The target is a putative pterin-4-alpha-carbinolamine dehydratase from Frankiaceae.

Target sequence: MPTKLDTAEVTDALAALPGWLGDADRIQLRIMVDGDEADAISAEVMRTADEMDHHPVIDRGPGTVTFTVWTHSVGGVTNLDIELARRISALLRAAGVSY

Starting antibody Fv, numbered sequentially along each chain: VH: EVQLVESGGGLVQPGRSLRLSCTASGFTFSSYFMDWVRQAPGKGLEWVAEINSKSKGGHTEYAESVKGRFTISRDDSKSIVYLQMNSLRTEDTALYYCTRTQLVIRKEYLAKYMDVWGKGTTVTVSS VL: DIQMTQSPSSVSASVGDRVTITCRASQSIIDYLNWYQQKPGKAPKLLIYKASTLQSGVPSRFSGSGSGTDFTLTISSLQPEDFASYFCQQTYIPPWTFGGGTKVEME

This is the structural model for those sequences.
Amino acid sequence: MPTKLDTAEVTDALAALPGWLGDADRIQLRIMVDGDEADAISAEVMRTADEMDHHPVIDRGPGTVTFTVWTHSVGGVTNLDIELARRISALLRAAGVSY
Amino acid sequence: EVQLVESGGGLVQPGRSLRLSCTASGFTFSSYFMDWVRQAPGKGLEWVAEINSKSKGGHTEYAESVKGRFTISRDDSKSIVYLQMNSLRTEDTALYYCTRTQLVIRKEYLAKYMDVWGKGTTVTVSS
Amino acid sequence: DIQMTQSPSSVSASVGDRVTITCRASQSIIDYLNWYQQKPGKAPKLLIYKASTLQSGVPSRFSGSGSGTDFTLTISSLQPEDFASYFCQQTYIPPWTFGGGTKVEME
């Protein structure tokens, strides 16, 4: 059972997650990608989310992709959200995407 | 013909520095990730460092064992990747390979692998 | 770090044998698994990437399978030039760790 993290816990977690911003309600990362690269990264993030049974909201804008992560059942950020964010960042590093 | 040729290896005392070079030919060097992988005598392969293309931000990654001591860099005009190795330790003794690293990005497909390897250059760190 | 465990560490085999090498990841790497061959005194050579895709120029007797944590390299009919060491590598999460290797040697 995931437990909602408090503000101090989320602040500490975000210190180790460059580029991720947010608070105890949700955390978010925006990256500058487009075309096939945006499609490929979104698909690999979703494959990672499927493995964890925990999914981000993925929003596509002009030349951007934004990942928003929180745990709906508890109304905020949990350890599952922090782990998903860590894996998204790792996939981005593997693919050479700046953020 | 695609080639990677490493140079700059040698015998050095602990605490000293060396710079390895890897000269690439036969492909569009600027489009590829480049990596260093080492192999201690009689041991397996250990990834050391990676640098992406400058057009993708020039991002670098390092193995924990070398972080803070080694720096990977590239000169795309000369088609050379470098490994600056500072504060060398005996456990850094190995044959150092340079690799061309392919990143394949297609719709809903992503793969990464080292498709070309050099012959290696030997670094021996000994008192 | 994701640990990659290969087994067996060595296998003795004869020409014509079917050889199976396994690689296990300490956590799921989906299908981000590569296989390399290294002959004595030579640099490694890519055989298979993305778990099952055969690199150009690699004989069809080599095949790869698996996903998640468990992966297999198979040589369907061992040839004299296949006596070598074989390494798996994950490219899912940095660092890009290799397995410890499997030596295939003549019986």

The structures and binding effects that follow may be plausible, but all are computed rather than measured.

## VH Y109→D

We begin in CDR-H3, where VH Y109, which only grazes target A40 and E44, becomes aspartate. My guess, going by the prediction, is that this mutation greatly weakens binding relative to the starting design, our first template. No reliable pose emerges, so I have no new contacts to describe. Perhaps the carboxylate is repelled by target E44, or the loop needs the ring for support.

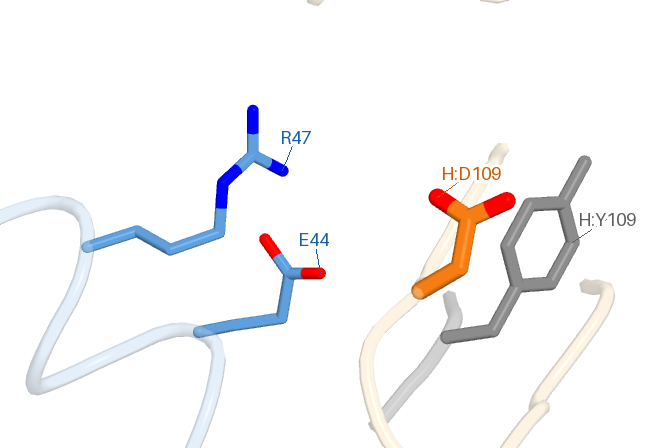
VH Y109→D near target E44 and R47, with the old side chain gray, the new one orange and target residues blue. Throughout, dashed lines are the polar contacts of just the one model drawn; the description keeps to bonds found in a majority of the models.

## VH I105→A and R106→Y

Next we pair VH I105→A with R106→Y. The isoleucine rests against target E37, while the arginine brushes target D36 and A40. Against the template, this variant is predicted to be a poorer binder, and we leave it behind. VH A105 still reaches target E37, VH Y106 lies against target D36, and VH L110 picks up target A95. Those contacts don't explain the decline, though removing a positive charge beside an acidic patch might.

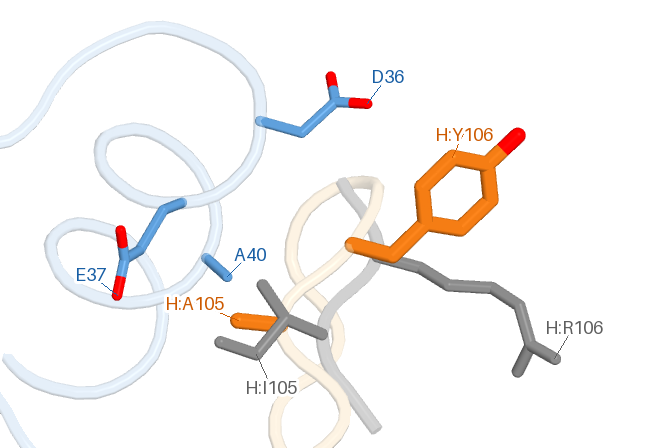
VH I105→A and R106→Y beside target D36, E37 and A40.

## VL Y92→W

Over in CDR-L3, VL Y92 hydrogen-bonds to target T48 and leans on target L91. Suppose it becomes tryptophan. The predicted outcome is a much looser binder than the template, with no trustworthy placement on the target. I suspect the double ring is too bulky to sit between those helical residues.

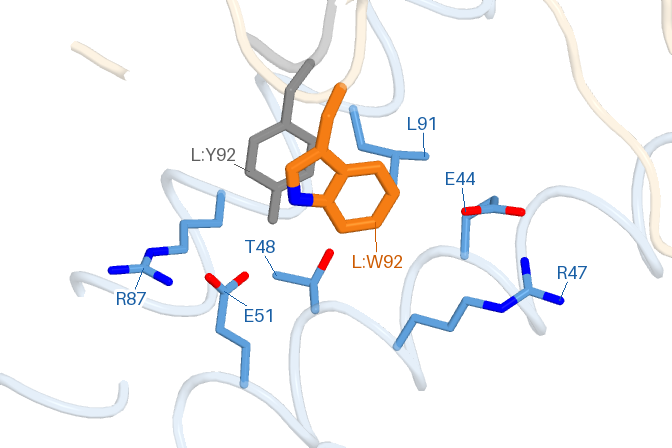
VL Y92→W among target T48, E51, R87 and L91.

## VL Y92→L

Now leucine replaces that same tyrosine beside target T48 and L91. In the VL Y92→L variant, the binder's modelled hold is about unchanged, and the template keeps its tyrosine. Leucine makes no hydrogen bond to target T48 and only skims target A90, L91 and A94. So that bond looks dispensable, and the site seems to accept a smaller hydrophobic group more readily than a larger one.

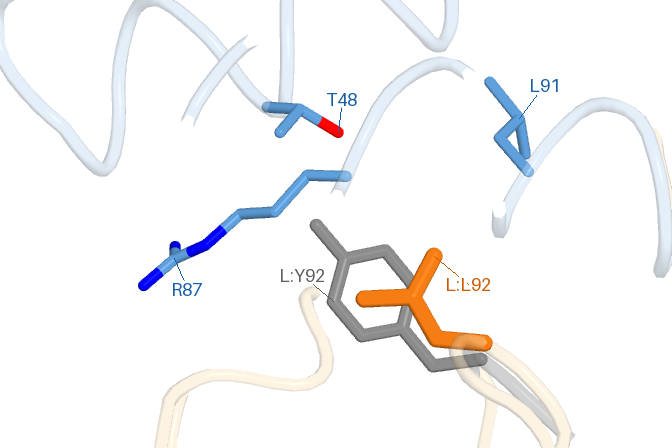
VL Y92→L with target T48, R87 and L91.

## VH I105→Y and R106→Y

Back in CDR-H3, tyrosines replace both VH I105, which contacts target E37, and VH R106, on the fringe of target D36 and A40. So here's the deal with this variant: it is predicted to bind far worse than the template. It has no dependable pose to inspect. The earlier pair also carries VH Y106 and suffers less, which suggests that position 105 accommodates an aromatic ring less well than an alanine.

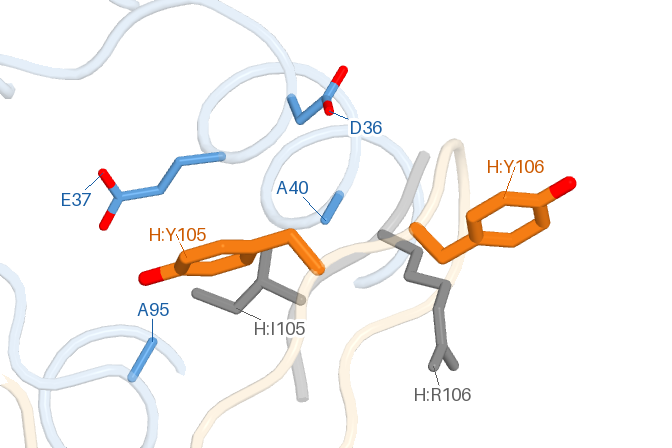
VH I105→Y and R106→Y near target D36, E37, A40 and A95.

## VH H59→V

In CDR-H2, VH H59 makes glancing contact with target R93, and here it becomes valine. My guess from the modelling is that binding stays about the same, so the template stands. Valine finds no lasting partner on the target. Presumably the histidine contributes too little at this stage to be missed.

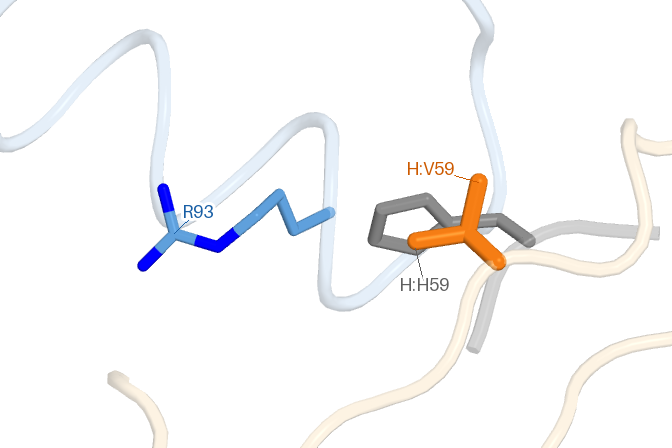
VH H59→V next to target R93.

## VL Y32→F

VL Y32, in CDR-L1, lies against target E44 and hydrogen-bonds to it. Mutation to phenylalanine removes just the hydroxyl. Against the template, this is predicted to make a better binder, and we carry it forward.

The ring still rests on target E44, which now forms a salt bridge with VL K50, while VL I30 gains contact with target T48. Losing the hydroxyl may free the glutamate for a charged partner, apparently outweighing its new proximity to the acidic VL D31.

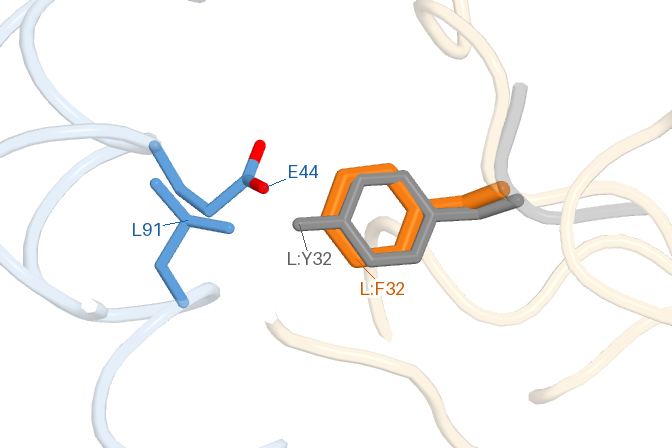
VL Y32→F alongside target E44 and L91.

## VH R106→N and Y109→D

This variant combines VH R106→N with Y109→D. Both old CDR-H3 residues touch the target lightly, the arginine at D36 and A40, the tyrosine at A40 and E44. The computed verdict is a binder likely looser than our updated template. VH N106 keeps the same faint contacts, but VH D109 sits near target E44, and VH E108 loses target A43. Repulsion between carboxylates would fit both variants containing VH D109, though this pair doesn't isolate it.

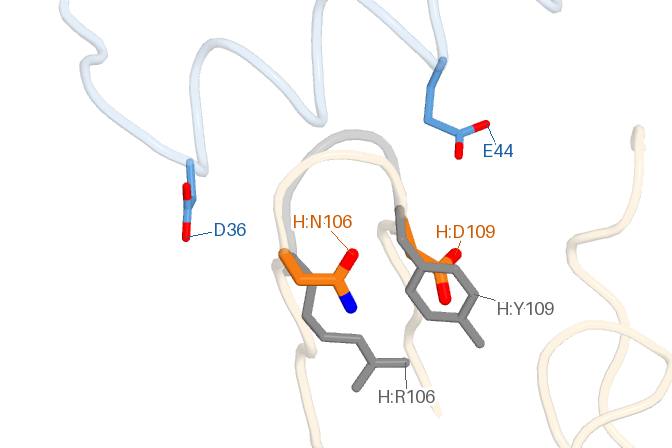
VH R106→N and Y109→D with target D36 and E44.

## VH K107→E and VL P94→W

Here both chains change. VH K107, resting on target D39 from CDR-H3, becomes glutamate, and VL P94, resting on target A90 from CDR-L3, becomes tryptophan. In this variant, the predicted hold is much weaker than the template's. VH E107 brings a negative charge up to target D39, and VL W94 lies on target R93 instead of A90. Charge repulsion, the loss of proline's rigidity, or both could be responsible.

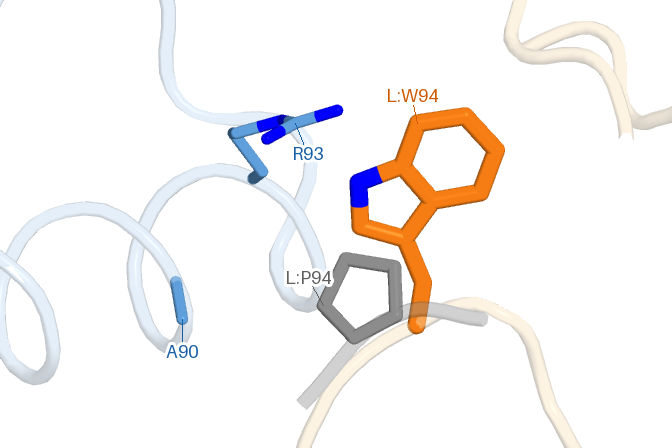
VL P94→W beside target A90 and R93.

## VH L103→Y and K107→N

Within CDR-H3, we now take VH L103→Y together with K107→N. The leucine contacts target A95, and the lysine target D39. Here's the deal: this variant is expected to bind far worse than the template. Its pose is uncertain, so I can only speculate that tyrosine crowds the end of the target helix, or that the acidic surface favors the lost positive charge.

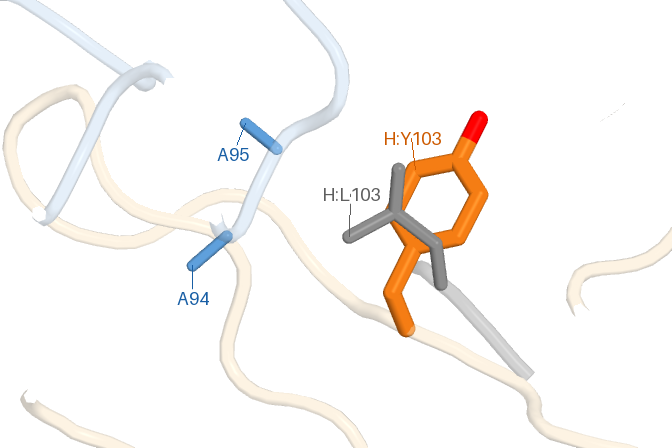
VH L103→Y, laid onto the template's pose, near target A94 and A95.

## VH N52→W and R106→N

Consider VH N52→W in CDR-H2, paired with VH R106→N. The original asparagine just reaches target G96, and the arginine skims target D36 and A40. My guess, following the computation, is that the pair strengthens binding, and both mutations join the template.

VH W52 spreads across target R93, G96 and V97, where a helix gives way to a loop, while VH N106 remains peripheral. Backbone hydrogen bonds appear between VH K56 and target S98 and between VH L110 and target E44, and that leucine also meets target A95. In exchange, VH K56 and K112 lose their bonds to the target backbone at A95 and A94, and VH E108 leaves target A43. Broader packing is a tempting explanation, but neither mutation can take the credit alone.

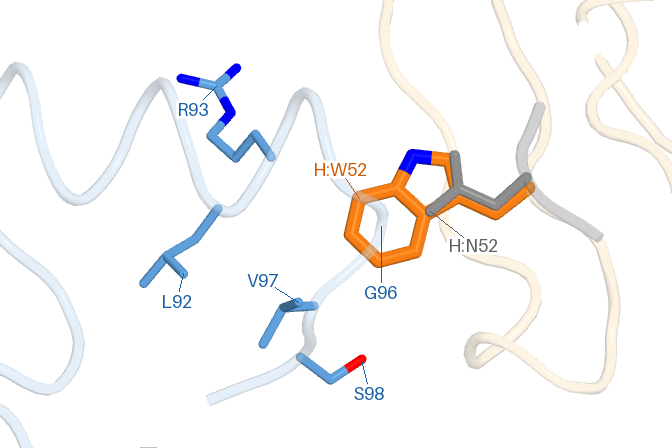
VH N52→W with target L92, R93, G96, V97 and S98.

## VH K107→M and L110→K

Now come VH K107→M and L110→K in CDR-H3. The old lysine lies on target D39, while the leucine contacts target E44 and A95 and makes that backbone bond to E44. The prediction reads as a far looser binder than the template, without a settled pose. Perhaps a charge is costly where leucine fits snugly, even near a glutamate. Notice, though, that every variant replacing VH K107 has fared badly, always alongside another mutation.

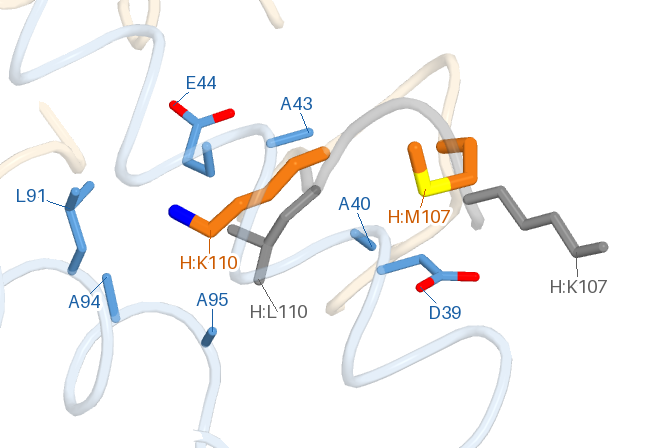
VH K107→M and L110→K near target D39, E44, A94 and A95.

## VH W52→L

What if VH W52, covering target R93, G96 and V97, becomes leucine? In this variant, the computed hold is essentially unchanged, and tryptophan stays in the template.

Leucine contacts only target G96. VH F33 loses that glycine, VL P94 loses target A90, and VH K56 loses its bond to target S98. However, VH K56 and K112 regain their bonds to the target backbone at A95 and A94, and VH I105 reaches target D36. These trades may cancel out, making the large ring optional.

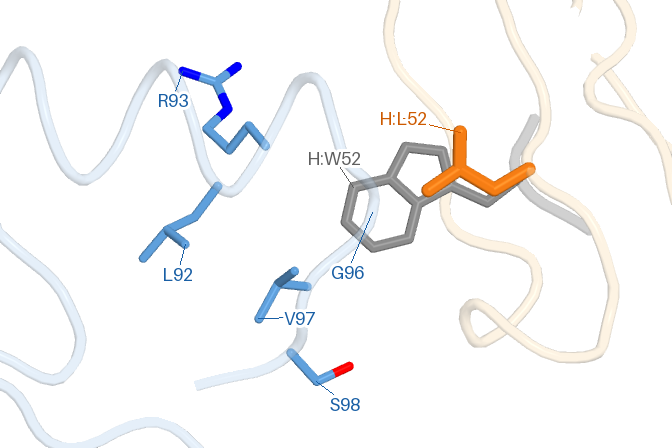
VH W52→L beside target R93, G96, V97 and S98.

## VL I30→K and P94→Y

This variant pairs VL I30→K in CDR-L1 with VL P94→Y in CDR-L3. Isoleucine sits against target R47 and E51, and proline against target A90 and R93. So here's how it goes: predicted binding is far worse than the template's.

Yet VL K30 forms a salt bridge with target E44 and a hydrogen bond with target T48. VL Y94 keeps only target R93, VL F32 loses target L91, and VH L110 loses its backbone bond to target E44. VH K112 trades packing on target A94 for a hydrogen bond. My inference is that attractive new polar contacts can't repay the disturbed fit.

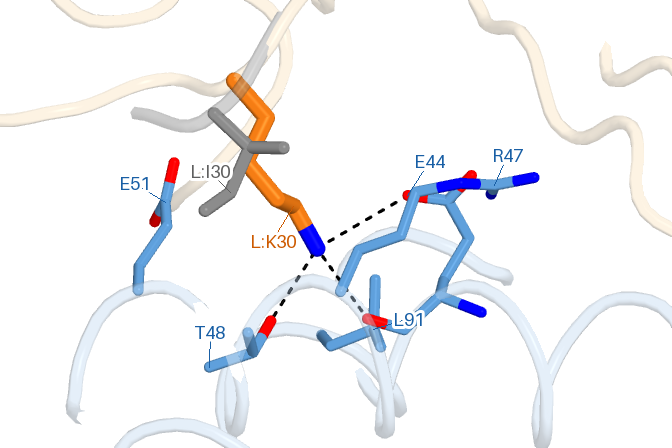
VL I30→K among target E44, R47, T48 and E51.

## VH F33→G

In CDR-H1, VH F33 lies over target G96, and mutation to glycine removes its whole side chain. My guess from the prediction is that this weakens binding relative to the template. Glycine keeps no consistent contact, although VH L110 gains target A94 and VL W96 gains target R93. A target glycine leaves its backbone accessible, and a flat ring probably covers it well.

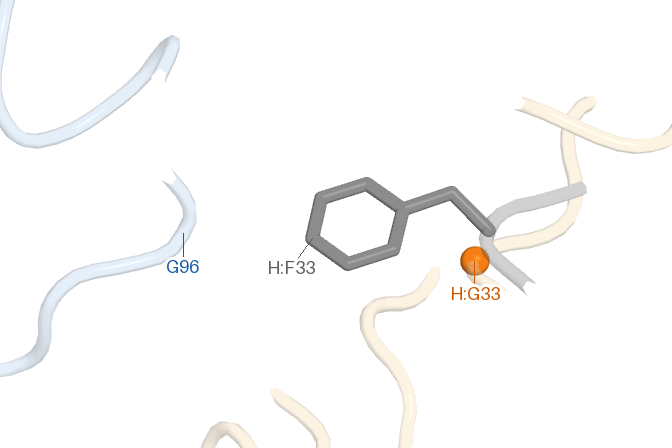
VH F33→G opposite target G96.

## VH K112→R

VH K112, in CDR-H3, rests against target A94, and here it becomes arginine. Against the template, this mutation is predicted to give a better binder, and we keep it. Arginine preserves the packing and adds a hydrogen bond to the backbone of target A94. VH L110 also reaches that alanine, while VH L103 loses target A95. The longer side chain, with its broad guanidinium group, probably reaches a carbonyl near the helix end more easily.

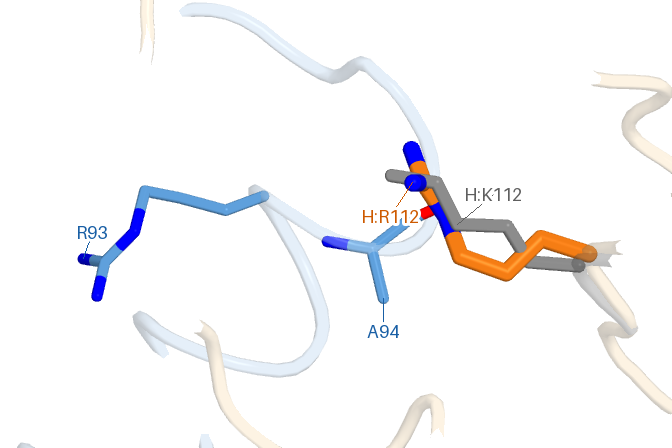
VH K112→R next to target R93 and A94.

## The resulting design

The best design overall carries VL Y32→F with VH N52→W, R106→N and K112→R. It is predicted to bind far better than the start, with a confidently modelled interface.

Final sequence: VH: EVQLVESGGGLVQPGRSLRLSCTASGFTFSSYFMDWVRQAPGKGLEWVAEIWSKSKGGHTEYAESVKGRFTISRDDSKSIVYLQMNSLRTEDTALYYCTRTQLVINKEYLARYMDVWGKGTTVTVSS VL: DIQMTQSPSSVSASVGDRVTITCRASQSIIDFLNWYQQKPGKAPKLLIYKASTLQSGVPSRFSGSGSGTDFTLTISSLQPEDFASYFCQQTYIPPWTFGGGTKVEME

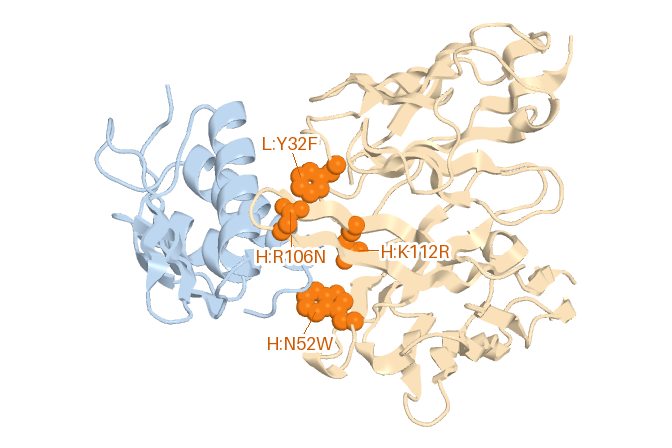
The whole final complex, with the target pale blue, the binder pale orange and side chains that differ from the start as orange spheres.

So what does this target want? Along its stretch from A90 to S98, the predictions favor hydrophobic cover: a ring at VH 33, tryptophan or leucine at VH 52, and tyrosine or leucine at VL 92. They also favor arginine at VH 112, bonding to the target backbone. Around target E44, they favor phenylalanine at VL 32, supported by VH L110 and a salt bridge from VL K50. Salt bridges from VH K56 to target E37 and from VH E61 to target R93 also hold the modelled interface, though no variant tests them.

The predictions argue against tryptophan at VL 92, glycine at VH 33 and aspartate at VH 109. More tentatively, because the evidence comes from paired mutations, they favor keeping lysine at VH 107, proline at VL 94, and aliphatic side chains at VL 30 and VH 103, 105 and 110, while avoiding new charges or bulky rings at those positions.